The surface this binder covers is a run of neighboring strands and the loops that join them: greasy and aromatic side chains, exposed backbone, and a few charged groups. It belongs to a spike base protein of the RCAP_Rcc01079 family from Burkholderia, and the binder is a nanobody. All structures and binding results here are computed; none has been measured, so whether any design truly binds is unknown.

Target sequence: MANHAQAVTPSNSTPLPATAYLSFTNSGTQVLVIDTVGGETNVSITLPSGMYPIRATKVYAASTVTNIVAYWD

Starting nanobody sequence: EVQLVESGGGLVRAGGSLRLSCAASLRTSDSSILYMGWFRQDPGKEREFVAAIFTDNGDKSYPDSVKGRFTISKDNARNAVYLQMNNLKPEDTAVYYCAVVRLDRSRRVAFTYWGQGTQVTVSS

Structure prediction before any mutation:
């Protein structure tokens, strides 16, 4: 289990506290907009319904995915 | 175009093991891949992630329901991803899908590519 966990409010201005794994479940097709750990910014990912593990340094307000929890060490 | 072909599914008794394989039409070492993984879907339920391997650092992620029983691995020489499933239970019965999440050429949009799935049935 990771040492830290935090609920995520998507934000265009505030990055995640650290490089984090994102845990969430989406219903229907949703969009996640993130900064990747490889340095790409504002990357849009369209996700069908289900549970997805993703790593990120920032989650943007354009994201439609809800109930996001970030986990990191 | 990314094509993924799963194999290795079948019928097994509870407590048994299966190894799923996913052959990819792209190089699994490609830097545009964010992660590769396995998902499963029970009839009447939403698709559930089962295992992921992240390409940047090789980290692996599993939900609690399979942790300690399932292992994802990748073989870049064969462009393949594997799922070793041990101590199988009837509740592991599902169609299992290989997935790749990959950046487009602009590196601003990522798409999920899915295989057709392979059936795993675990009988008591």
């Amino acid at each position: 289990m990771a040492n830290h966990a935090q609920a995520v409010t998507p934000s265009n201005s505030t990055p995640l506290p650290a490089t984090a794994y994102l845990s969430f479940t989406n219903s229907g097709t949703q969009v996640l907009v993130i900064d990747t750990v490889g340095g790409e910014t504002n990357v849009s990912i369209t996700l069908p319904s289900g549970m997805y593990p993703i790593r990120a340094t920032k989650v943007y307000a354009a994201s439609t995915v809800t109930n996001i929890v970030a986990y990191w060490d | 175009e990314v094509q993924l072909v799963e194999s290795g599914g079948g019928l097994v008794r509870a407590g048994g093991s299966l190894r799923l394989s996913c052959a990819a039409s792209l190089r699994t070492s490609d830097s545009s891949i964010l992660y590769m993984g396995w998902f499963r879907q029970d009839p009447g339920k939403e698709r559930e992630f089962v295992a992921a391997i992240f390409t940047d650092n090789g980290d692996k992620s599993y939900p609690d329901s399979v942790k300690g029983r399932f292992t994802i691995s990748k073989d870049n020489a064969r462009n393949a991803v594997y799922l070793q499933m041990n101590n199988l239970k009837p509740e592991d019965t599902a169609v299992y899908y290989c997935a790749v999440v990959r950046l487009d050429r602009s590196r601003r949009v990522a798409f999920t590519y899915w295989g057709q799935g392979t059936q795993v049935t675990v009988s008591s």

Residues are numbered sequentially along each chain, not by an antibody scheme. In the starting model, the binder's second loop (CDR2) lies near the target's Tyr21, Pro53 and Arg55. Its third loop (CDR3) pairs backbone to backbone with the target's Ser44, and framework residues reach the target's Met51, Tyr52 and Pro53.

Variant 1: p.Ala110Pro

Problem: Can proline replace a small CDR3 residue that pairs with a target strand?

Solution: The substitution is p.Ala110Pro. In the parent, Ala110 makes a backbone hydrogen bond with the target's Ser44 and touches its Ile45. The variant ranks far worse, and the parent stays. The model gives no reliable placement, so new contacts cannot be read. Proline is bulkier than alanine and has no backbone N-H, which likely suits this paired position poorly.

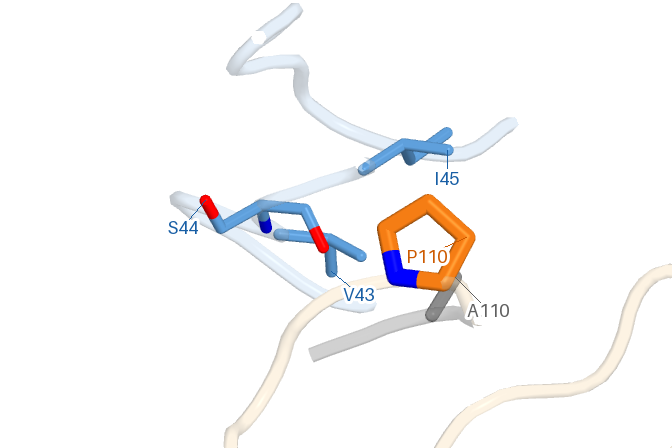
The p.Ala110Pro variant laid onto the parent's pose, with the old side chain in gray, the new one in orange, and the target's Val43, Ser44 and Ile45 in blue. Dashes in these pictures mark polar contacts in a single prediction; the text goes by what most predictions agree on, which may be fewer bonds.

Variant 2: p.Tyr35Asn

Problem: Does the CDR1 position facing the target's Pro53 prefer a large aromatic ring or a small polar group?

Solution: The substitution is p.Tyr35Asn; Tyr35 rests against Pro53. The variant ranks better and becomes the new parent. The Asn35 side chain now hydrogen-bonds to the backbone of Pro53, while the binder's Asn57 loses its hydrogen bond to the target's Arg55. A polar amide can probably use the exposed backbone here in a way the ring did not.

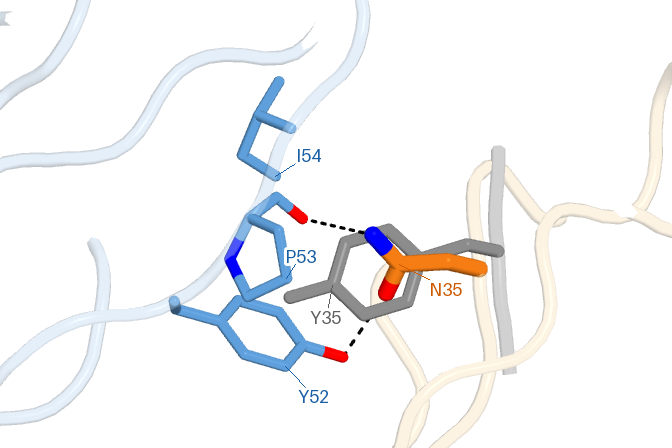
The p.Tyr35Asn substitution beside the target's Tyr52, Pro53 and Ile54.

Variant 3: p.Phe54Tyr

Problem: What does adding a hydroxyl to a central CDR2 ring do?

Solution: The substitution is p.Phe54Tyr. Phe54 sits among the target's Tyr21, Pro53, Ile54 and Arg55. The modelled interface deteriorates, so Phe54 is kept. Tyr54 touches the same four residues, though the pose shifts. These contacts alone do not explain the result.

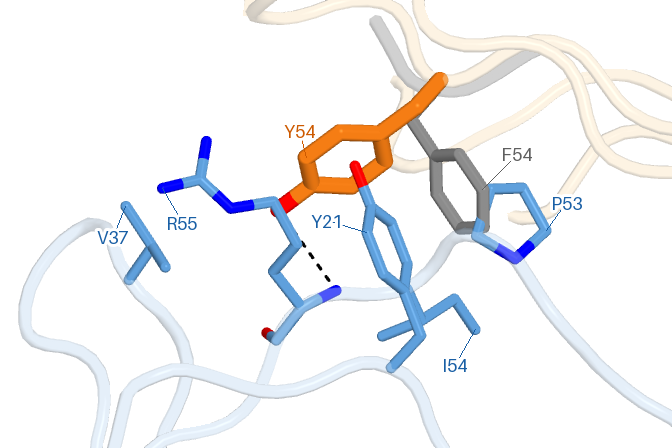
The p.Phe54Tyr substitution among the target's Tyr21, Val37, Pro53, Ile54 and Arg55.

Variant 4: p.Ala110Val

Problem: Can the strand-pairing CDR3 position take a branched side chain that keeps its backbone N-H?

Solution: The substitution is p.Ala110Val, replacing the alanine that pairs with the target's Ser44 and touches Ile45. It is computed to be strongly unfavorable, and the parent is unchanged. Again there is no dependable pose to interpret. Since valine keeps the N-H that proline lacks, added bulk is a likelier common problem at this position.

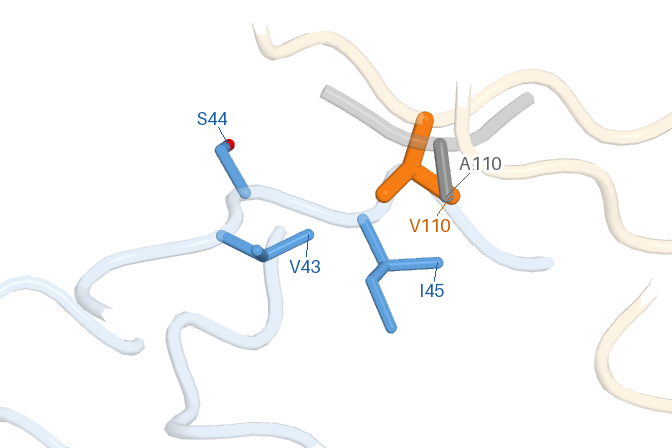
The p.Ala110Val variant laid onto the parent's pose, near the target's Val43, Ser44 and Ile45.

Variant 5: p.Asp59Trp and p.Ser61Phe

Problem: Would two large aromatic residues late in CDR2 make more of this surface?

Solution: The substitutions are p.Asp59Trp and p.Ser61Phe. Asp59 hydrogen-bonds to the target's Tyr21 and lies against it; Ser61 only grazes Pro53. Together they are predicted to weaken binding, and neither is carried forward. Trp59 touches Tyr21 and the target's Asp73, but the hydrogen bond is gone, and Phe61 finds no lasting contact. Losing that polar link may matter, though the two changes are not separated.

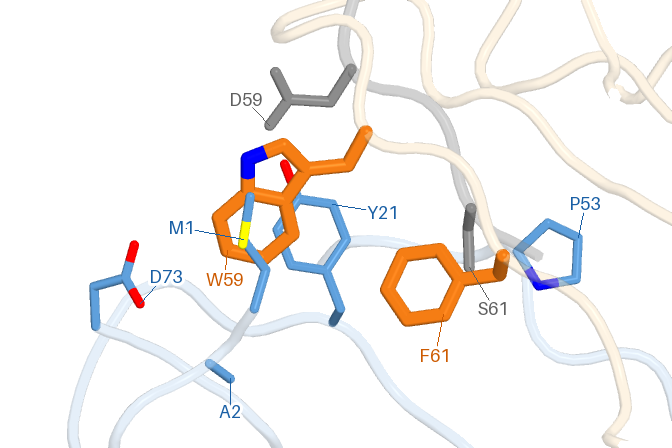
The p.Asp59Trp and p.Ser61Phe substitutions, with the target's Met1, Ala2, Tyr21, Pro53 and Asp73.

Variant 6: p.Gly37Ala and p.Ala52Gly

Problem: How does the binder respond when a methyl group is added in CDR1 and another removed in CDR2?

Solution: The substitutions are p.Gly37Ala and p.Ala52Gly. Gly37 has no steady contact with the target, and Ala52 meets Pro53 only lightly. The pair ranks worse, leaving the parent in place. With no trustworthy pose, the contacts offer no explanation and cannot show which change matters.

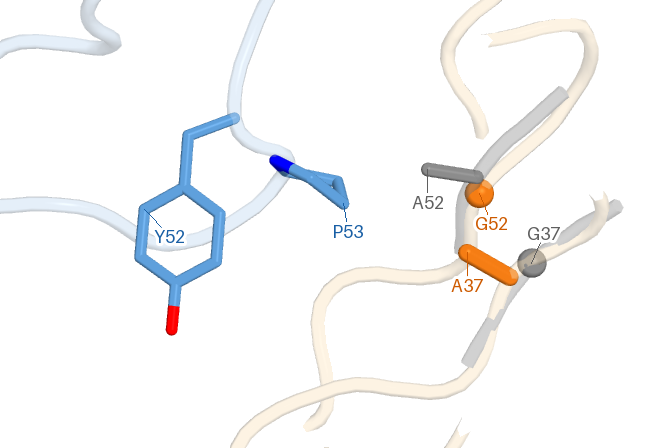
The p.Gly37Ala and p.Ala52Gly substitutions near the target's Tyr52 and Pro53.

Variant 7: p.Thr112Val

Problem: Should the end of CDR3 present a polar or a fully nonpolar side chain?

Solution: The substitution is p.Thr112Val. Thr112 has only slight contact with the target's Thr46 and Leu47. The modelled interface improves, and Val112 enters the parent. It now sits against the target's Pro48 and Tyr52, nonpolar and aromatic neighbors that probably suit valine better than threonine.

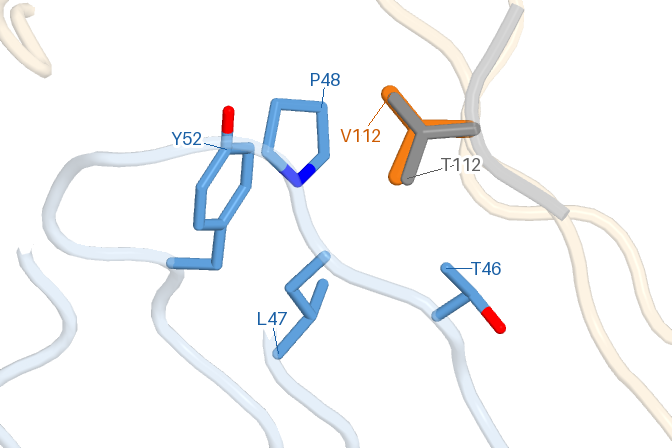
The p.Thr112Val substitution with the target's Thr46, Leu47, Pro48 and Tyr52.

Variant 8: p.Asn57Thr

Problem: Can a shorter polar residue stand in for the CDR2 asparagine near the target's Arg55?

Solution: The substitution is p.Asn57Thr; in this parent, Asn57 has only a light contact with Arg55. The variant is computed to be unfavorable, so Asn57 remains. Thr57 lightly meets both Tyr21 and Arg55 of the target. Such small differences do not account for the drop.

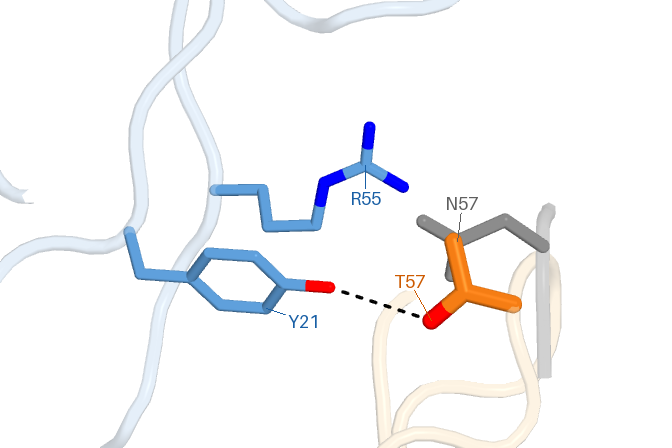
The p.Asn57Thr substitution beside the target's Tyr21 and Arg55.

Variant 9: p.Asn57Trp

Problem: What if the same position carries a large aromatic ring instead?

Solution: The substitution is p.Asn57Trp, again starting from a light contact with Arg55. This one ranks far worse and is not kept. Trp57 still only grazes Arg55. The binder's Asp59 gains a salt bridge with Arg55, but Glu46 loses its hydrogen bond to the target's Ser49, Ala52 its contact with Pro53, and Val112 its contact with Tyr52. The ring's size may be disturbing its surroundings.

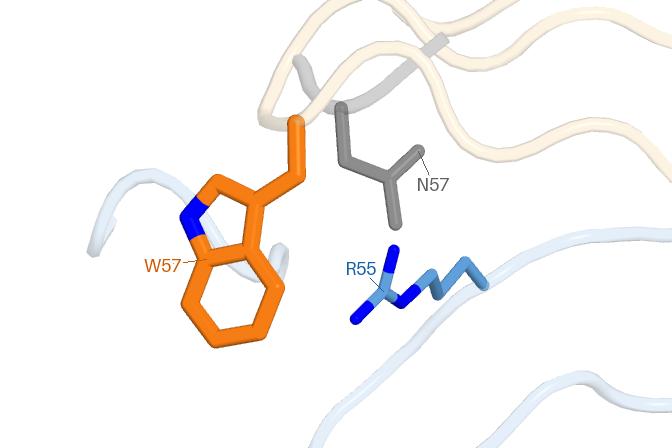
The p.Asn57Trp substitution near the target's Arg55.

Variant 10: p.Phe54Tyr and p.Val101Leu

Problem: How does tyrosine at position 54 fare when a CDR3 side chain is lengthened too?

Solution: The substitutions are p.Phe54Tyr and p.Val101Leu. Phe54 touches the target's Tyr21, Pro53, Ile54 and Arg55, while Val101 just reaches Ile45. The pair is predicted to strengthen binding, and both join the parent. Tyr54 keeps all four contacts; Leu101 now rests on Ile45 and Ile54, though Val112 loses Tyr52. The longer nonpolar side chain may help, but Leu101 was not tested alone, and the parent had also gained Val112 since tyrosine was first tried.

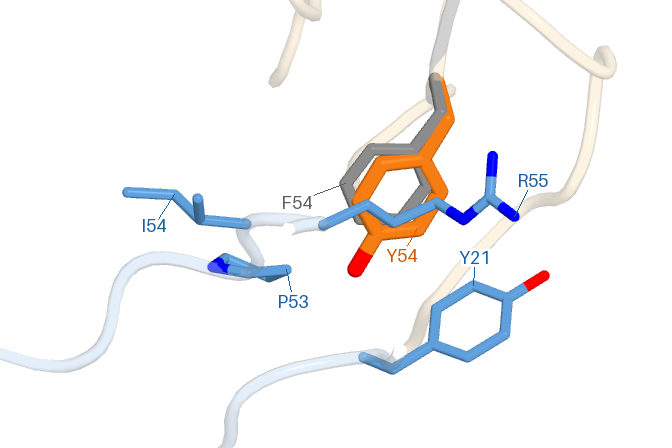
The p.Phe54Tyr substitution, from the variant that also carries p.Val101Leu, with the target's Tyr21, Pro53, Ile54 and Arg55.

Variant 11: p.Tyr54Leu

Problem: Does position 54 need a ring, or will any greasy side chain do?

Solution: The substitution is p.Tyr54Leu, removing the ring that meets the target's Tyr21, Pro53, Ile54 and Arg55. The modelled interface deteriorates sharply, and Tyr54 stays. Leu54 keeps only Tyr21 and Arg55, while the binder's Trp114 moves from Tyr52 to Pro48. Leucine is nonpolar but smaller and not aromatic, so it likely cannot cover the same area.

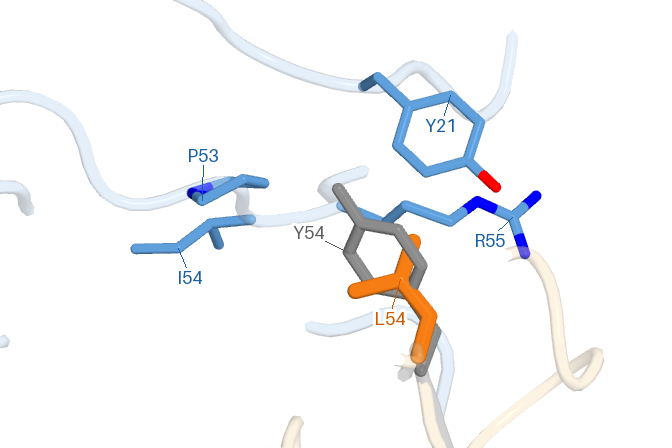
The p.Tyr54Leu substitution among the target's Tyr21, Pro53, Ile54 and Arg55.

Variant 12: p.Arg105Gly

Problem: How much rests on the charged CDR3 side chain facing the target's Glu40?

Solution: The substitution is p.Arg105Gly. Arg105 lies against Glu40 and forms a salt bridge with it. Binding is predicted to weaken greatly, and the arginine is retained. No reliable pose emerges, but glycine has neither charge nor side chain to offer Glu40, a likely cause.

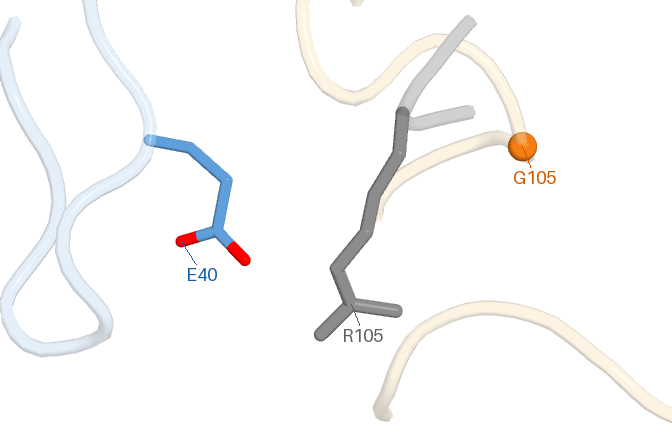
The p.Arg105Gly substitution facing the target's Glu40.

Variant 13: p.Tyr54Gln and p.Ser61Leu

Problem: Could a polar residue at 54 work if a nearby position turns greasy?

Solution: The substitutions are p.Tyr54Gln and p.Ser61Leu. Tyr54 touches the target's Tyr21, Pro53, Ile54 and Arg55; Ser61 touches Pro53. The combination ranks far worse, so neither is adopted. Gln54 keeps only Tyr21, while Leu61 reaches Tyr21 and Pro53. Asp59 loses its contact with Tyr21, and Trp114 again trades Tyr52 for Pro48. Loss of the aromatic ring is a plausible cause, but the changes came together.

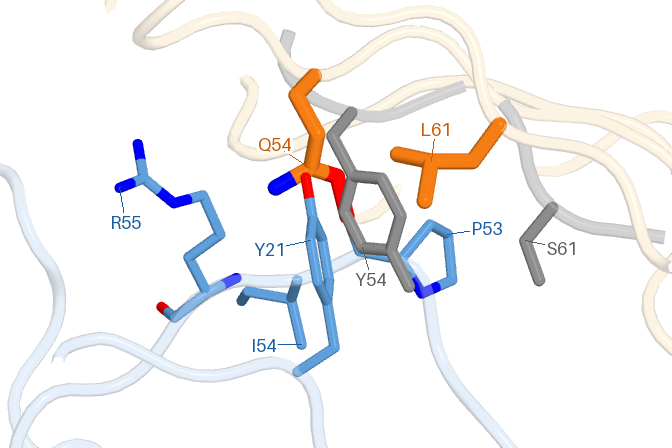
The p.Tyr54Gln and p.Ser61Leu substitutions with the target's Tyr21, Pro53, Ile54 and Arg55.

Variant 14: p.Asn35Leu

Problem: Is the polar group at position 35 needed, or would a similar-sized nonpolar one serve?

Solution: The substitution is p.Asn35Leu, replacing the side chain that hydrogen-bonds to the backbone of the target's Pro53. It ranks worse, and Asn35 stays. Leu35 only brushes Pro53 and Ile54. Elsewhere, Tyr54 and Asn57 gain hydrogen bonds, to the Pro53 backbone and Arg55, but several CDR2 contacts disappear. Leucine's side chain cannot hydrogen-bond, which probably costs more than these gains return.

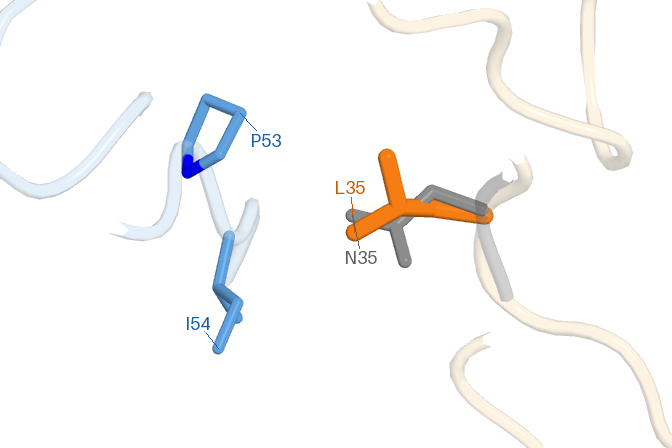
The p.Asn35Leu substitution beside the target's Pro53 and Ile54.

Variant 15: p.Ala52Ile and p.Asp59Thr

Problem: What happens when one CDR2 residue grows and another loses its charge?

Solution: The substitutions are p.Ala52Ile and p.Asp59Thr. Ala52 touches the target's Pro53; Asp59 hydrogen-bonds to Tyr21 and lies against it. The pair is computed to be favorable and forms the new parent. Ile52 covers both Tyr52 and Pro53, and Thr59 keeps the hydrogen bond. Asn35 adds one to Tyr52, which Leu101 now touches as well, although Trp114 leaves it. Isoleucine's larger nonpolar surface may help, but the credit remains shared.

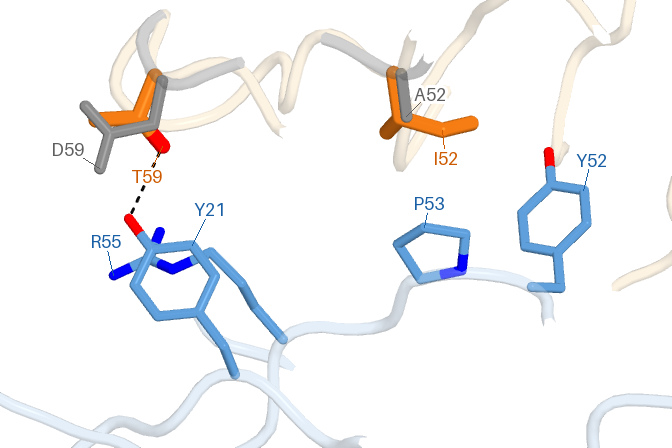
The p.Ala52Ile and p.Asp59Thr substitutions with the target's Tyr21, Tyr52, Pro53 and Arg55.

Variant 16: p.Asp56Leu and p.Leu101Gln

Problem: Can a charged CDR2 residue turn greasy while a greasy CDR3 residue turns polar?

Solution: The substitutions are p.Asp56Leu and p.Leu101Gln. Asp56 touches the target's Val37 and forms a salt bridge with Arg55; Leu101 touches Ile45 and Tyr52. The variant ranks far worse, and the parent holds. The binder adopts a different pose: Leu56 meets the target's Ala5, while Gln101 hydrogen-bonds to Ser23 and the Leu22 backbone and touches Met51. Losing the charge pair with Arg55 may contribute, but the two effects cannot be separated.

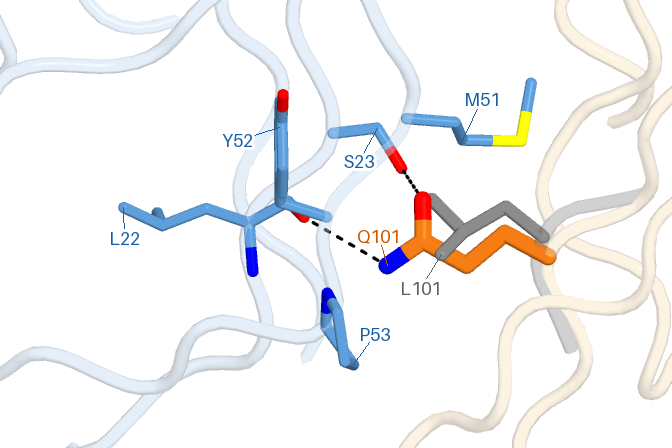
The p.Leu101Gln substitution, with the old binder laid onto the new pose, near the target's Leu22, Ser23, Met51, Tyr52 and Pro53.

The best design

The best design is the parent formed by p.Ala52Ile and p.Asp59Thr, which also carries p.Tyr35Asn, p.Phe54Tyr, p.Val101Leu and p.Thr112Val. It ranks far better than the starting nanobody, with a confidently modelled interface.

Best design sequence: EVQLVESGGGLVRAGGSLRLSCAASLRTSDSSILNMGWFRQDPGKEREFVAIIYTDNGTKSYPDSVKGRFTISKDNARNAVYLQMNNLKPEDTAVYYCAVLRLDRSRRVAFVYWGQGTQVTVSS

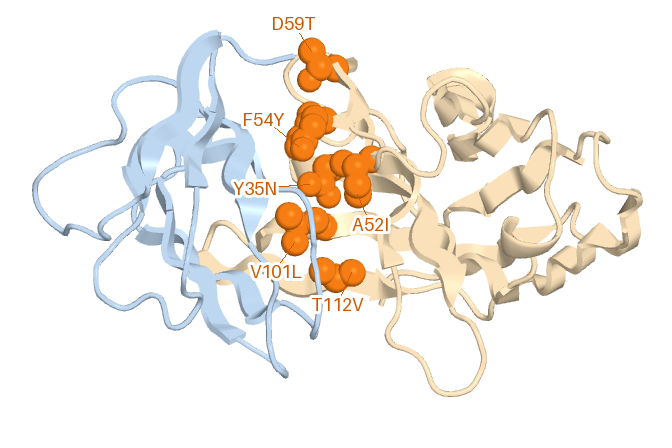
The whole complex, with the target in pale blue, the binder in pale orange, and the side chains that differ from the start as orange spheres.

What this target wants from a binder

Around the target's Tyr52 and Pro53, the predictions favor asparagine at binder position 35, where tyrosine and leucine both rank lower. They also favor isoleucine at 52, though it was tested only alongside Thr59. Position 54 wants an aromatic ring: leucine fails clearly, and glutamine fails in a paired change. Tyrosine outranks phenylalanine only in company with Leu101.

Polar and charged partners matter too. Thr59 keeps a hydrogen bond to Tyr21, Arg105 answers Glu40, and Asp56 pairs with Arg55, although the evidence for Asp56 comes from a double change. Asn57 is best left alone.

In CDR3, keep alanine at 110, where proline and valine both rank far worse. Favor nonpolar side chains at 101 and 112, with less certainty about 101, which never changed alone. Above all, avoid bulk at the strand-pairing position, and avoid trading a polar or charged partner for a side chain that cannot replace it.